# Nanobody mutations at the surface of the RimM PRC barrel

The surface covered by this nanobody is made mostly of β-strands, together with neighbouring loops and a small piece of helix. It exposes prolines, glycines and aliphatic side chains alongside several charged residues, and belongs to the PRC barrel domain of ribosome maturation factor RimM from *Rhizorhabdus wittichii*. All structures and binding outcomes described here are computed, not measured.

Target sequence: PGEYYHVDLIGLPCLVDGAPVGVAAMVEDFGAGDVLEIEKPDGKRFMVPVAKAVTIEPDRLLIDPEFV

Starting nanobody: QVQLQESGGGLVQAGGSLRLSCTTSGFTSSIVLLSWFRQAPGEEREFVGAIQTAVDFTYYADSVKGRFTISRDNAKNTFYLQMNSLKTEDTAVYYCAARAEVRLPSGYLILEQYWGQGTQVTVSS

Predicted complex (target, then binder):
């Protein structure tokens, strides 16, 4: 729920409004909180702030569409 | 050791069909994405389509939507690209690729991309 290990997120499918958009490729803390880097099927990546944009479930990550 | 091997390429007339296969072996960790890319002479490699394995969801480039279909075989370790209504602009070397988890000696988990050697598809008019 509010706790997670970075390694537990890598590889999980990322969904926006129920639709898969990619996979979690990296999680890193740049000093202001964790950032999730999502890799789309074409190999391009984008970043979202974990605390603001990501709901973590055991088998998937739900991404707030405002940050996409 | 990790291997991806494409097969099924060849020469086909425009309007025809061709089915490519990609067999994967040697993976010790989860494959999260299985993909097809293509590269025509003098051009950059472009995305064709992919299947995201955990959610069994397929994606296609706009140029191939409705003509190409990705599937996986229950005989395992093989996924396919069914190409219908082929056009001369589909002529390219087609590569399969796998995105997989790799645990580093440090304990970190990363995603790595693995590529096949490519198979030629030539569409004649």

Residues are numbered sequentially along each chain, without an antibody numbering scheme. In the starting model, the nanobody's first binding loop, CDR1, meets target Gly11, Val23 and Pro41. CDR2 lies across target Pro13, Pro20 and Gly22, while CDR3 reaches target Val7, Ile10, Ala25 and Glu39. Each variant makes one mutation in the best design so far, initially the starting nanobody.

## Gln52→Trp

In CDR2, Gln52 rests against target Gly22 and Val23 and hydrogen-bonds to the Gly22 backbone. From the prediction, it seems that the tryptophan variant binds far less strongly than the starting design. The model cannot place it reliably, so its contacts are unknown, but the indole may be too large for a position so close to the target strand. Glutamine stays.

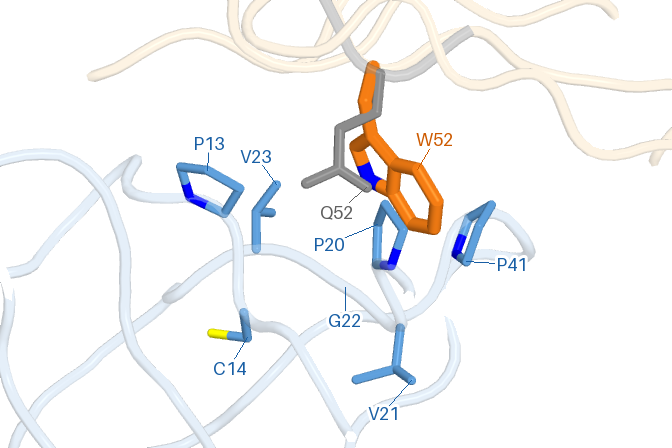
Gln52→Trp near target Gly22, Val23 and Pro41, with the old side chain in gray, the new one in orange and target residues in blue. Throughout, dashed lines are the polar contacts of just the one model drawn; some don't hold up in repeat predictions, and the text doesn't count them.

## Leu33→Tyr

Leu33 in CDR1 lies against target Pro41. With tyrosine here, the modelled variant looks like a much worse binder than the starting design, and it is set aside. No dependable arrangement of the complex emerges. Either the larger ring or the burial of its hydroxyl could be responsible, and this variant cannot separate the two.

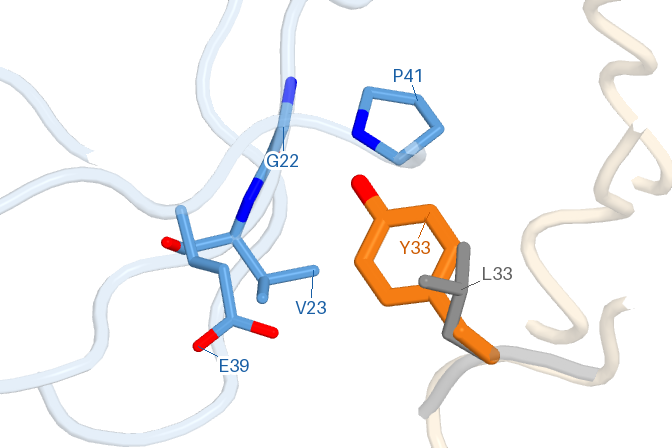
Leu33→Tyr, overlaid on the earlier design's pose, beside target Gly22, Val23, Glu39 and Pro41.

## Val55→Tyr

Val55 in CDR2 makes nonpolar contact with target Pro13 and Pro20. Carrying Val55→Tyr, the predicted complex appears less stable than the starting one, so valine is retained. Where the tyrosine would sit is uncertain, although a compact side chain plausibly fits against these proline rings more easily than a long aromatic one.

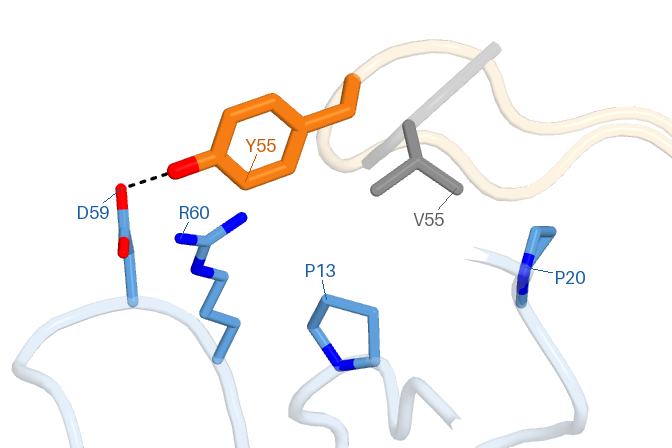
Val55→Tyr with target Pro13, Pro20, Asp59 and Arg60.

## Ile110→Val

Ile110 in CDR3 only grazes target Ile10, and valine shortens it by one carbon. Predicted affinity following this mutation turns out essentially unchanged. Valine makes the same marginal contact, which suggests that the extra carbon contributes little. The mutation is not carried forward.

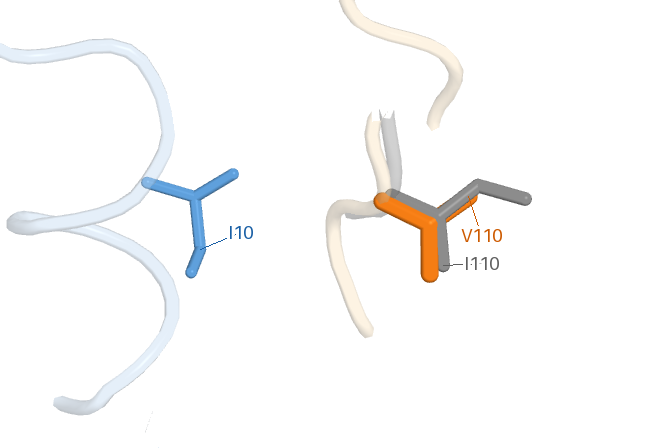
Ile110→Val beside target Ile10.

## Tyr59→Val

Tyr59 in CDR2 leans on target Pro20 and Pro41 and hydrogen-bonds to the Pro20 backbone. The valine variant is predicted to bind less strongly than the starting design, which remains in place. Its binding geometry is unresolved. Valine lacks both the reach and the hydroxyl of tyrosine, but the result does not establish that either is required.

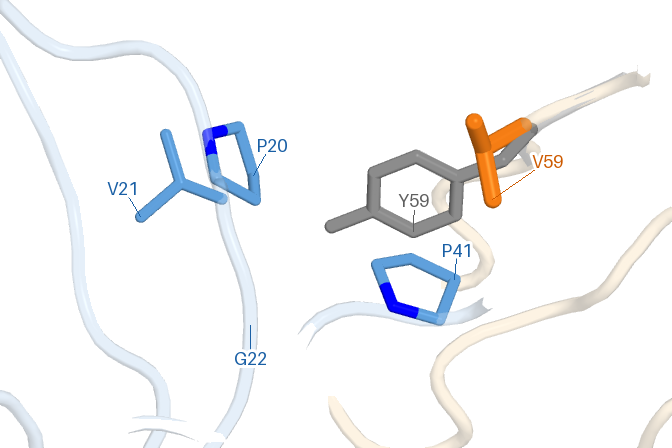
Tyr59→Val, superimposed on the earlier design's pose, near target Pro20, Val21, Gly22 and Pro41.

## Arg103→Tyr

Arg103 in CDR3 has only a glancing contact with target Val7. In the computed comparison, the tyrosine variant looks like a worse binder than the starting design, and arginine is kept. There is no trustworthy model of the new interface, and the slight original contact does not explain the loss.

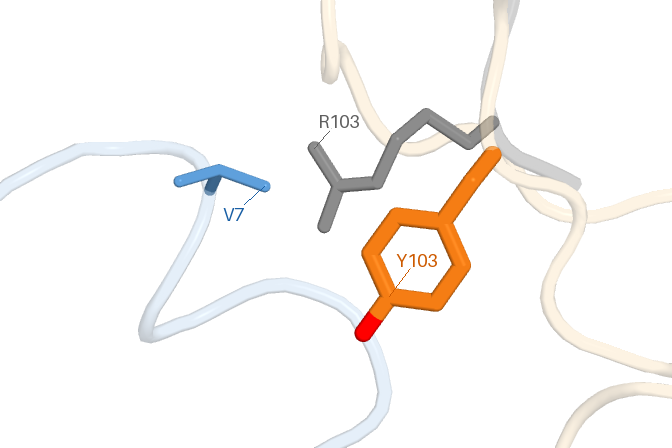
Arg103→Tyr beside target Val7.

## Gln52→Ile

Isoleucine at CDR2 position 52 replaces the glutamine that touches target Gly22 and Val23, removing the amide that bonds to the Gly22 backbone. With this mutation, the modelled complex appears far more stable than the starting one. Ile52 sits against target Gly22 and Pro41, and nanobody Ala50 now meets Pro41 too. A moderately sized nonpolar side chain probably suits this glycine and proline surface well enough to outweigh the lost hydrogen bond. This variant becomes the best design so far.

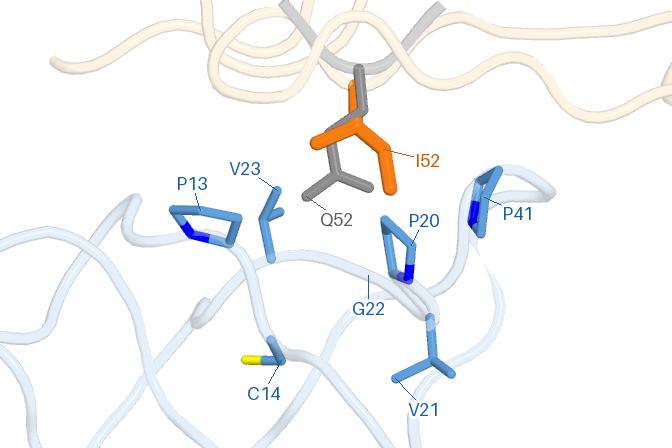
Gln52→Ile among target Pro13, Pro20, Gly22, Val23 and Pro41.

## Arg99→Tyr

Arg99 in CDR3 lies against target Glu39 and forms a salt bridge with it, though it also approaches the positively charged target Arg45. Computed affinity following the change to tyrosine turns out far lower than for the best design so far. Tyrosine still touches Glu39 and hydrogen-bonds to it, so the charge pairing appears to be worth more than any relief from repulsion by Arg45. Arginine stays.

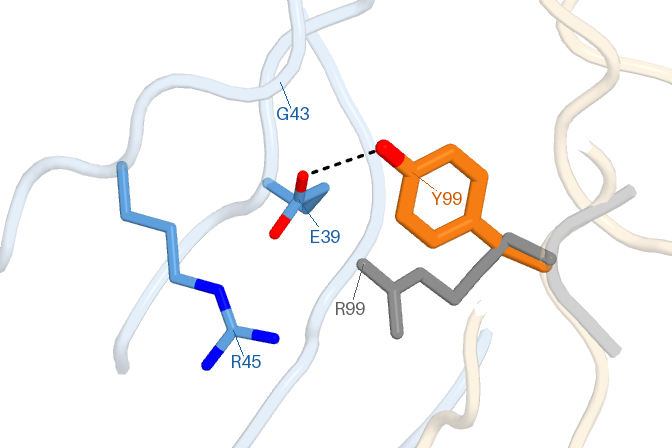
Arg99→Tyr with target Glu39, Gly43 and Arg45.

## Ile52→His

Histidine replaces the CDR2 isoleucine that contacts target Gly22 and Pro41. The model suggests that this variant binds far less strongly than the best design so far, and it is dropped. No convincing placement is found. A polar, flat imidazole is probably a poor substitute for a branched hydrocarbon against this patch.

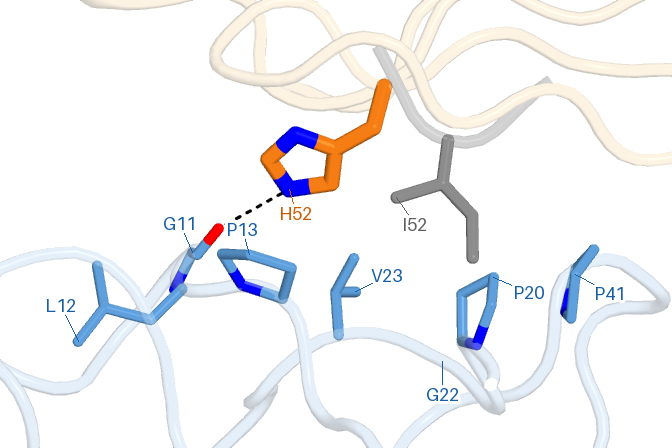
Ile52→His near target Pro13, Pro20, Gly22 and Pro41.

## Ser35→Tyr

Ser35 in CDR1 just brushes target Pro41. As modelled, the much bulkier tyrosine variant looks like a worse binder than the best design so far. Tyr35 does hydrogen-bond to target Glu39 and contact Pro41 and Gly43, but nanobody Leu33 leaves Pro41 for target Val23 and Glu39. Accommodating the ring may disturb its neighbours more than the new contacts repay, and serine is retained.

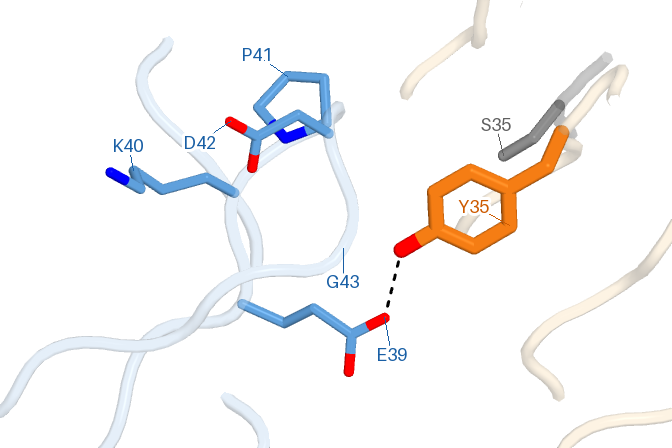
Ser35→Tyr alongside the target segment from Glu39 to Gly43.

## Leu109→Val

Leu109 in CDR3 covers target Val7 and Ile10. Carrying the shorter valine, the predicted complex appears about as stable as that of the best design so far. Val109 keeps both partners, and nanobody Leu33 picks up a contact with target Val23. Either aliphatic side chain seems adequate for this hydrophobic patch, and leucine remains.

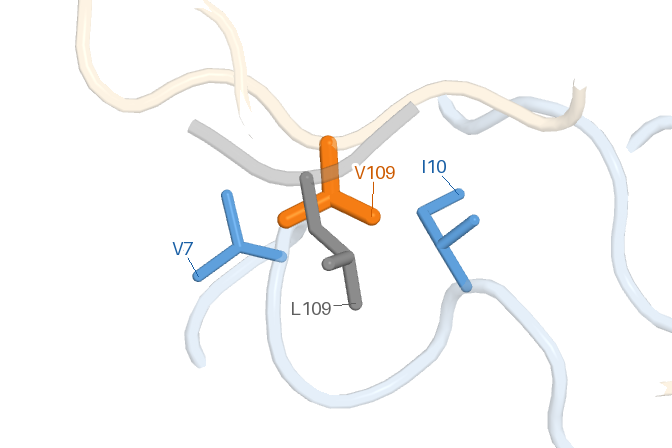
Leu109→Val beside target Val7 and Ile10.

## Leu33→Phe

Phenylalanine replaces the CDR1 leucine that rests on target Pro41. Predicted affinity following this mutation turns out higher, and it joins Ile52 in the best design so far. The ring spans target Gly22, Val23, Glu39, Lys40 and Pro41. Nanobody Ala50 loses its contact with Pro41, while Ile52 leaves Gly22 and now lies against target Pro20 and Pro41.

The broader coverage probably accounts for the gain. Tyrosine's poor result here may therefore reflect its hydroxyl more than its size, although that variant has Gln52 and is not an exact comparison.

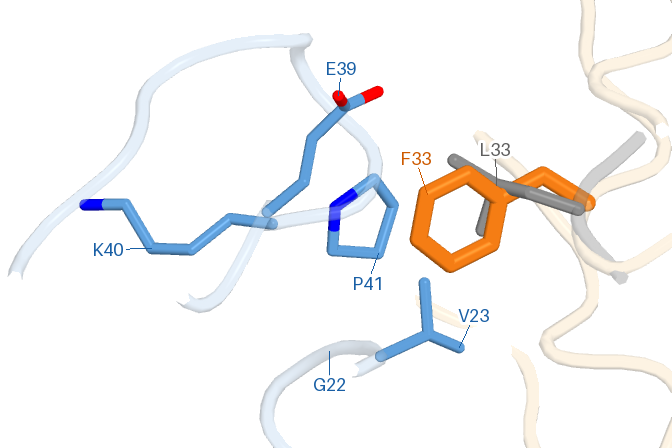
Leu33→Phe with target Gly22, Val23, Glu39, Lys40 and Pro41.

## Gly107→Leu

Gly107 in CDR3 has no consistent contact with the target. The leucine variant seems, by prediction, to bind far less strongly than the best design so far. Leu107 scarcely reaches target Val7 and nanobody Ala50 regains target Pro41, neither of which explains the loss. Glycine, which is kept, may permit a loop conformation that leucine disfavors.

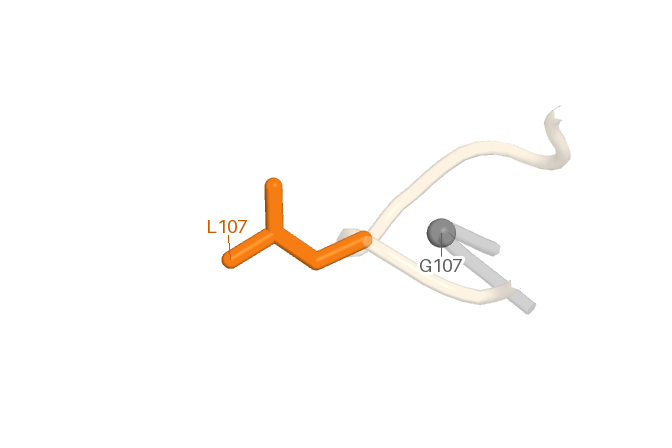
Gly107→Leu, with no target residue near enough to be drawn.

## Ile52→Asp

Aspartate introduces a negative charge where Ile52 of CDR2 meets target Pro20 and Pro41. In the calculation, this variant looks like a far worse binder than the best design so far, and it is discarded. Its contacts cannot be assigned with confidence. A carboxylate would probably lose water here without gaining a charged partner, in keeping with the preference for isoleucine over glutamine and histidine.

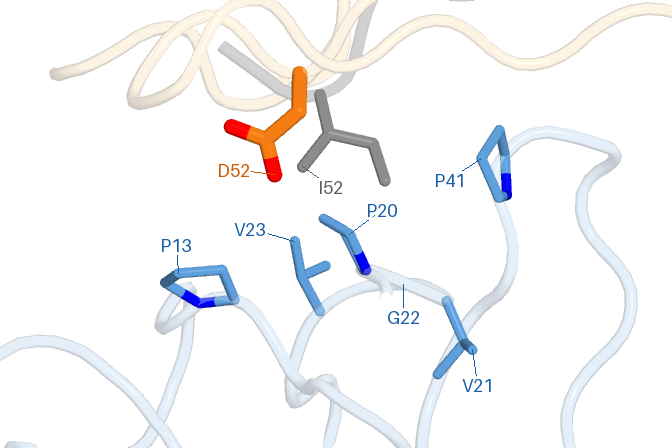
Ile52→Asp, overlaid on the earlier design's pose, near target Pro20, Gly22, Val23 and Pro41.

## Phe33→Gly

Glycine removes the CDR1 ring that bridges target Gly22 and Val23 and the stretch from Glu39 to Pro41. With this mutation, the computed complex appears far less stable than that of the best design so far. The model settles on no clear binding mode. A gap in the interface, perhaps with a more flexible loop, is the likely cost, and phenylalanine stays.

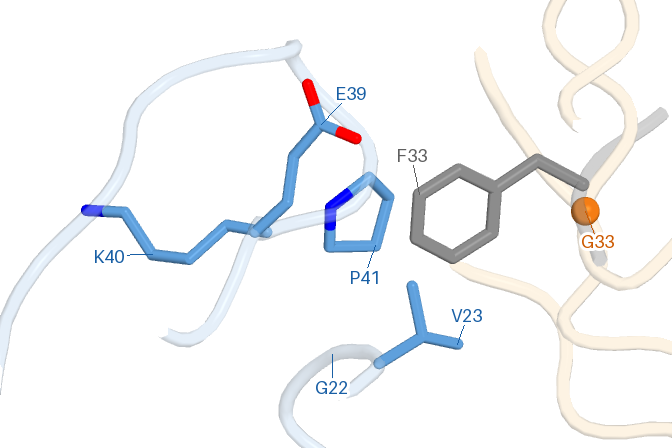
Phe33→Gly near target Gly22, Val23, Glu39, Lys40 and Pro41.

## Glu101→Ile

Glu101 in CDR3 makes only faint contact with target Ile10 and Gly11. Modelled affinity following the change to isoleucine turns out higher than for the best design so far. Ile101 settles against Gly11, and a hydrocarbon probably suits this uncharged spot better than a carboxylate does. The mutation is carried forward with Phe33 and Ile52.

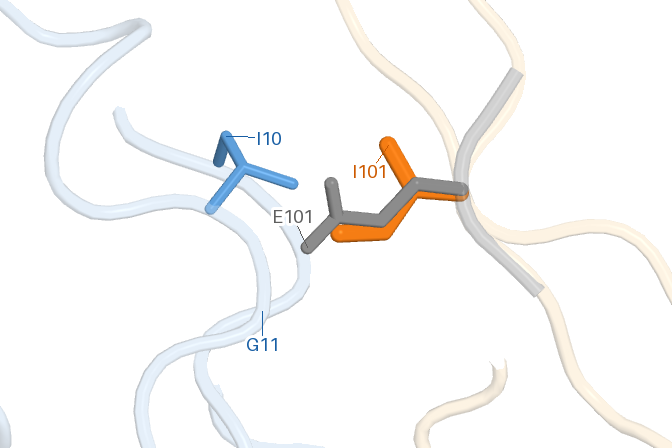
Glu101→Ile beside target Ile10 and Gly11.

## Arg99→Asn

Short, neutral asparagine replaces the CDR3 arginine that pairs with target Glu39 near target Arg45. This variant is expected to bind far less strongly than the best design so far, and it is not kept. Asn99 hydrogen-bonds to Glu39, while nanobody Ala50 and Ile52 regain target Pro41 and Gly22, respectively. As with tyrosine, a neutral hydrogen bond seems unable to stand in for the salt bridge.

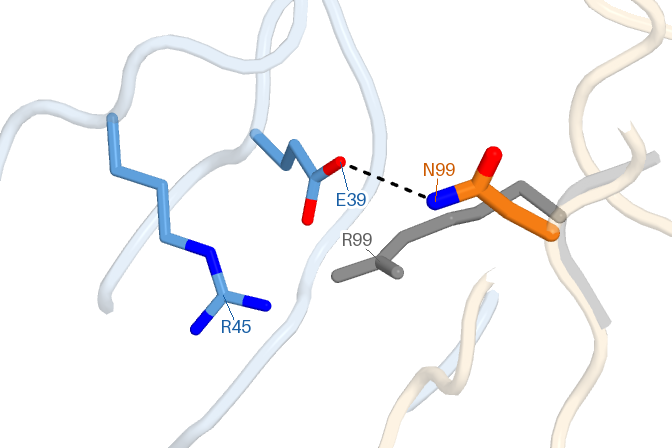
Arg99→Asn with target Glu39 and Arg45.

## Phe33→Leu

This mutation restores the starting CDR1 residue in place of the ring that covers target Gly22, Val23, Glu39, Lys40 and Pro41. In the prediction, the variant looks like a worse binder than the best design so far. Leucine holds only Val23 and Pro41. Elsewhere on the nanobody, Ala50 meets target Pro41, Ile52 trades target Pro20 for Gly22, and Arg99 rests against target Glu39. These adjustments apparently fail to make up for the ring, which is retained.

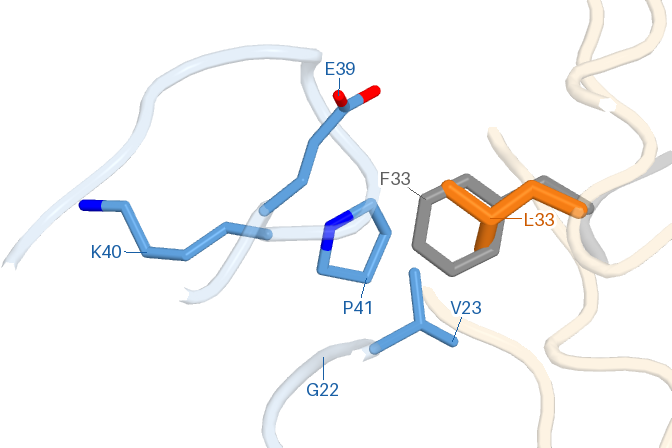
Phe33→Leu among target Gly22, Val23, Glu39, Lys40 and Pro41.

## Tyr59→Pro

Proline replaces the CDR2 tyrosine that touches target Pro20 and Pro41 and bonds to the Pro20 backbone. Carrying Tyr59→Pro, the predicted complex appears about as stable as that of the best design so far. Pro59 keeps only the Pro41 contact, so the hydrogen bond seems dispensable in this design. The contacts do not explain why proline is tolerated when valine is not, though the mutations acquired in between may cushion the loss. Tyrosine stays.

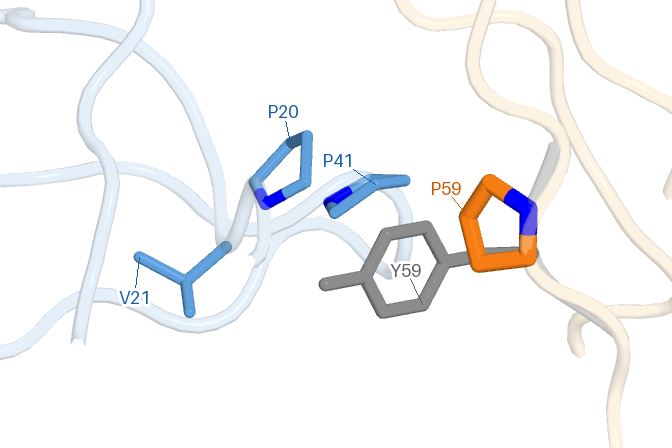
Tyr59→Pro near target Pro20, Val21 and Pro41.

## The design with Leu33→Phe, Gln52→Ile and Glu101→Ile

The best design overall combines these three mutations. It ranks far above the starting nanobody in predicted binding, and its interface is modelled with confidence.

Final sequence: QVQLQESGGGLVQAGGSLRLSCTTSGFTSSIVFLSWFRQAPGEEREFVGAIITAVDFTYYADSVKGRFTISRDNAKNTFYLQMNSLKTEDTAVYYCAARAIVRLPSGYLILEQYWGQGTQVTVSS

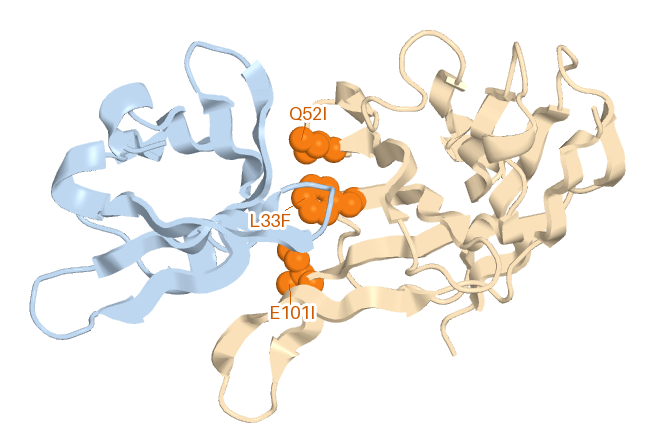
The whole final complex, with the target in pale blue, the nanobody in pale orange and the side chains that differ from the start as orange spheres.

## What this surface asks of a binder

The predictions favor a largely nonpolar interface with a salt bridge beside it. On the nanobody, position 33 does best with phenylalanine, reaching from target Gly22 and Val23 to Pro41. Position 52 prefers the branched hydrocarbon of isoleucine against target Pro20 and Pro41, and position 101 prefers isoleucine to glutamate over target Gly11. Position 99 favors positively charged arginine opposite target Glu39, despite the nearby Arg45.

Nanobody Val32, Phe47, Ala54, Phe57 and Leu111 supply further contacts, but no variant tests them. Valine is tolerated at positions 109 and 110, as is proline at 59 in the final design, each without predicted gain.

The predictions disfavor tryptophan or polar and charged residues at 52, tyrosine or glycine at 33, and neutral hydrogen-bonding replacements at 99. They also weigh against tyrosine at 35 or 55 and, in the starting design, valine at 59. Finally, they favor keeping Arg103 and Gly107 in CDR3, where mutation lowers predicted binding even though these residues have little or no contact with the target.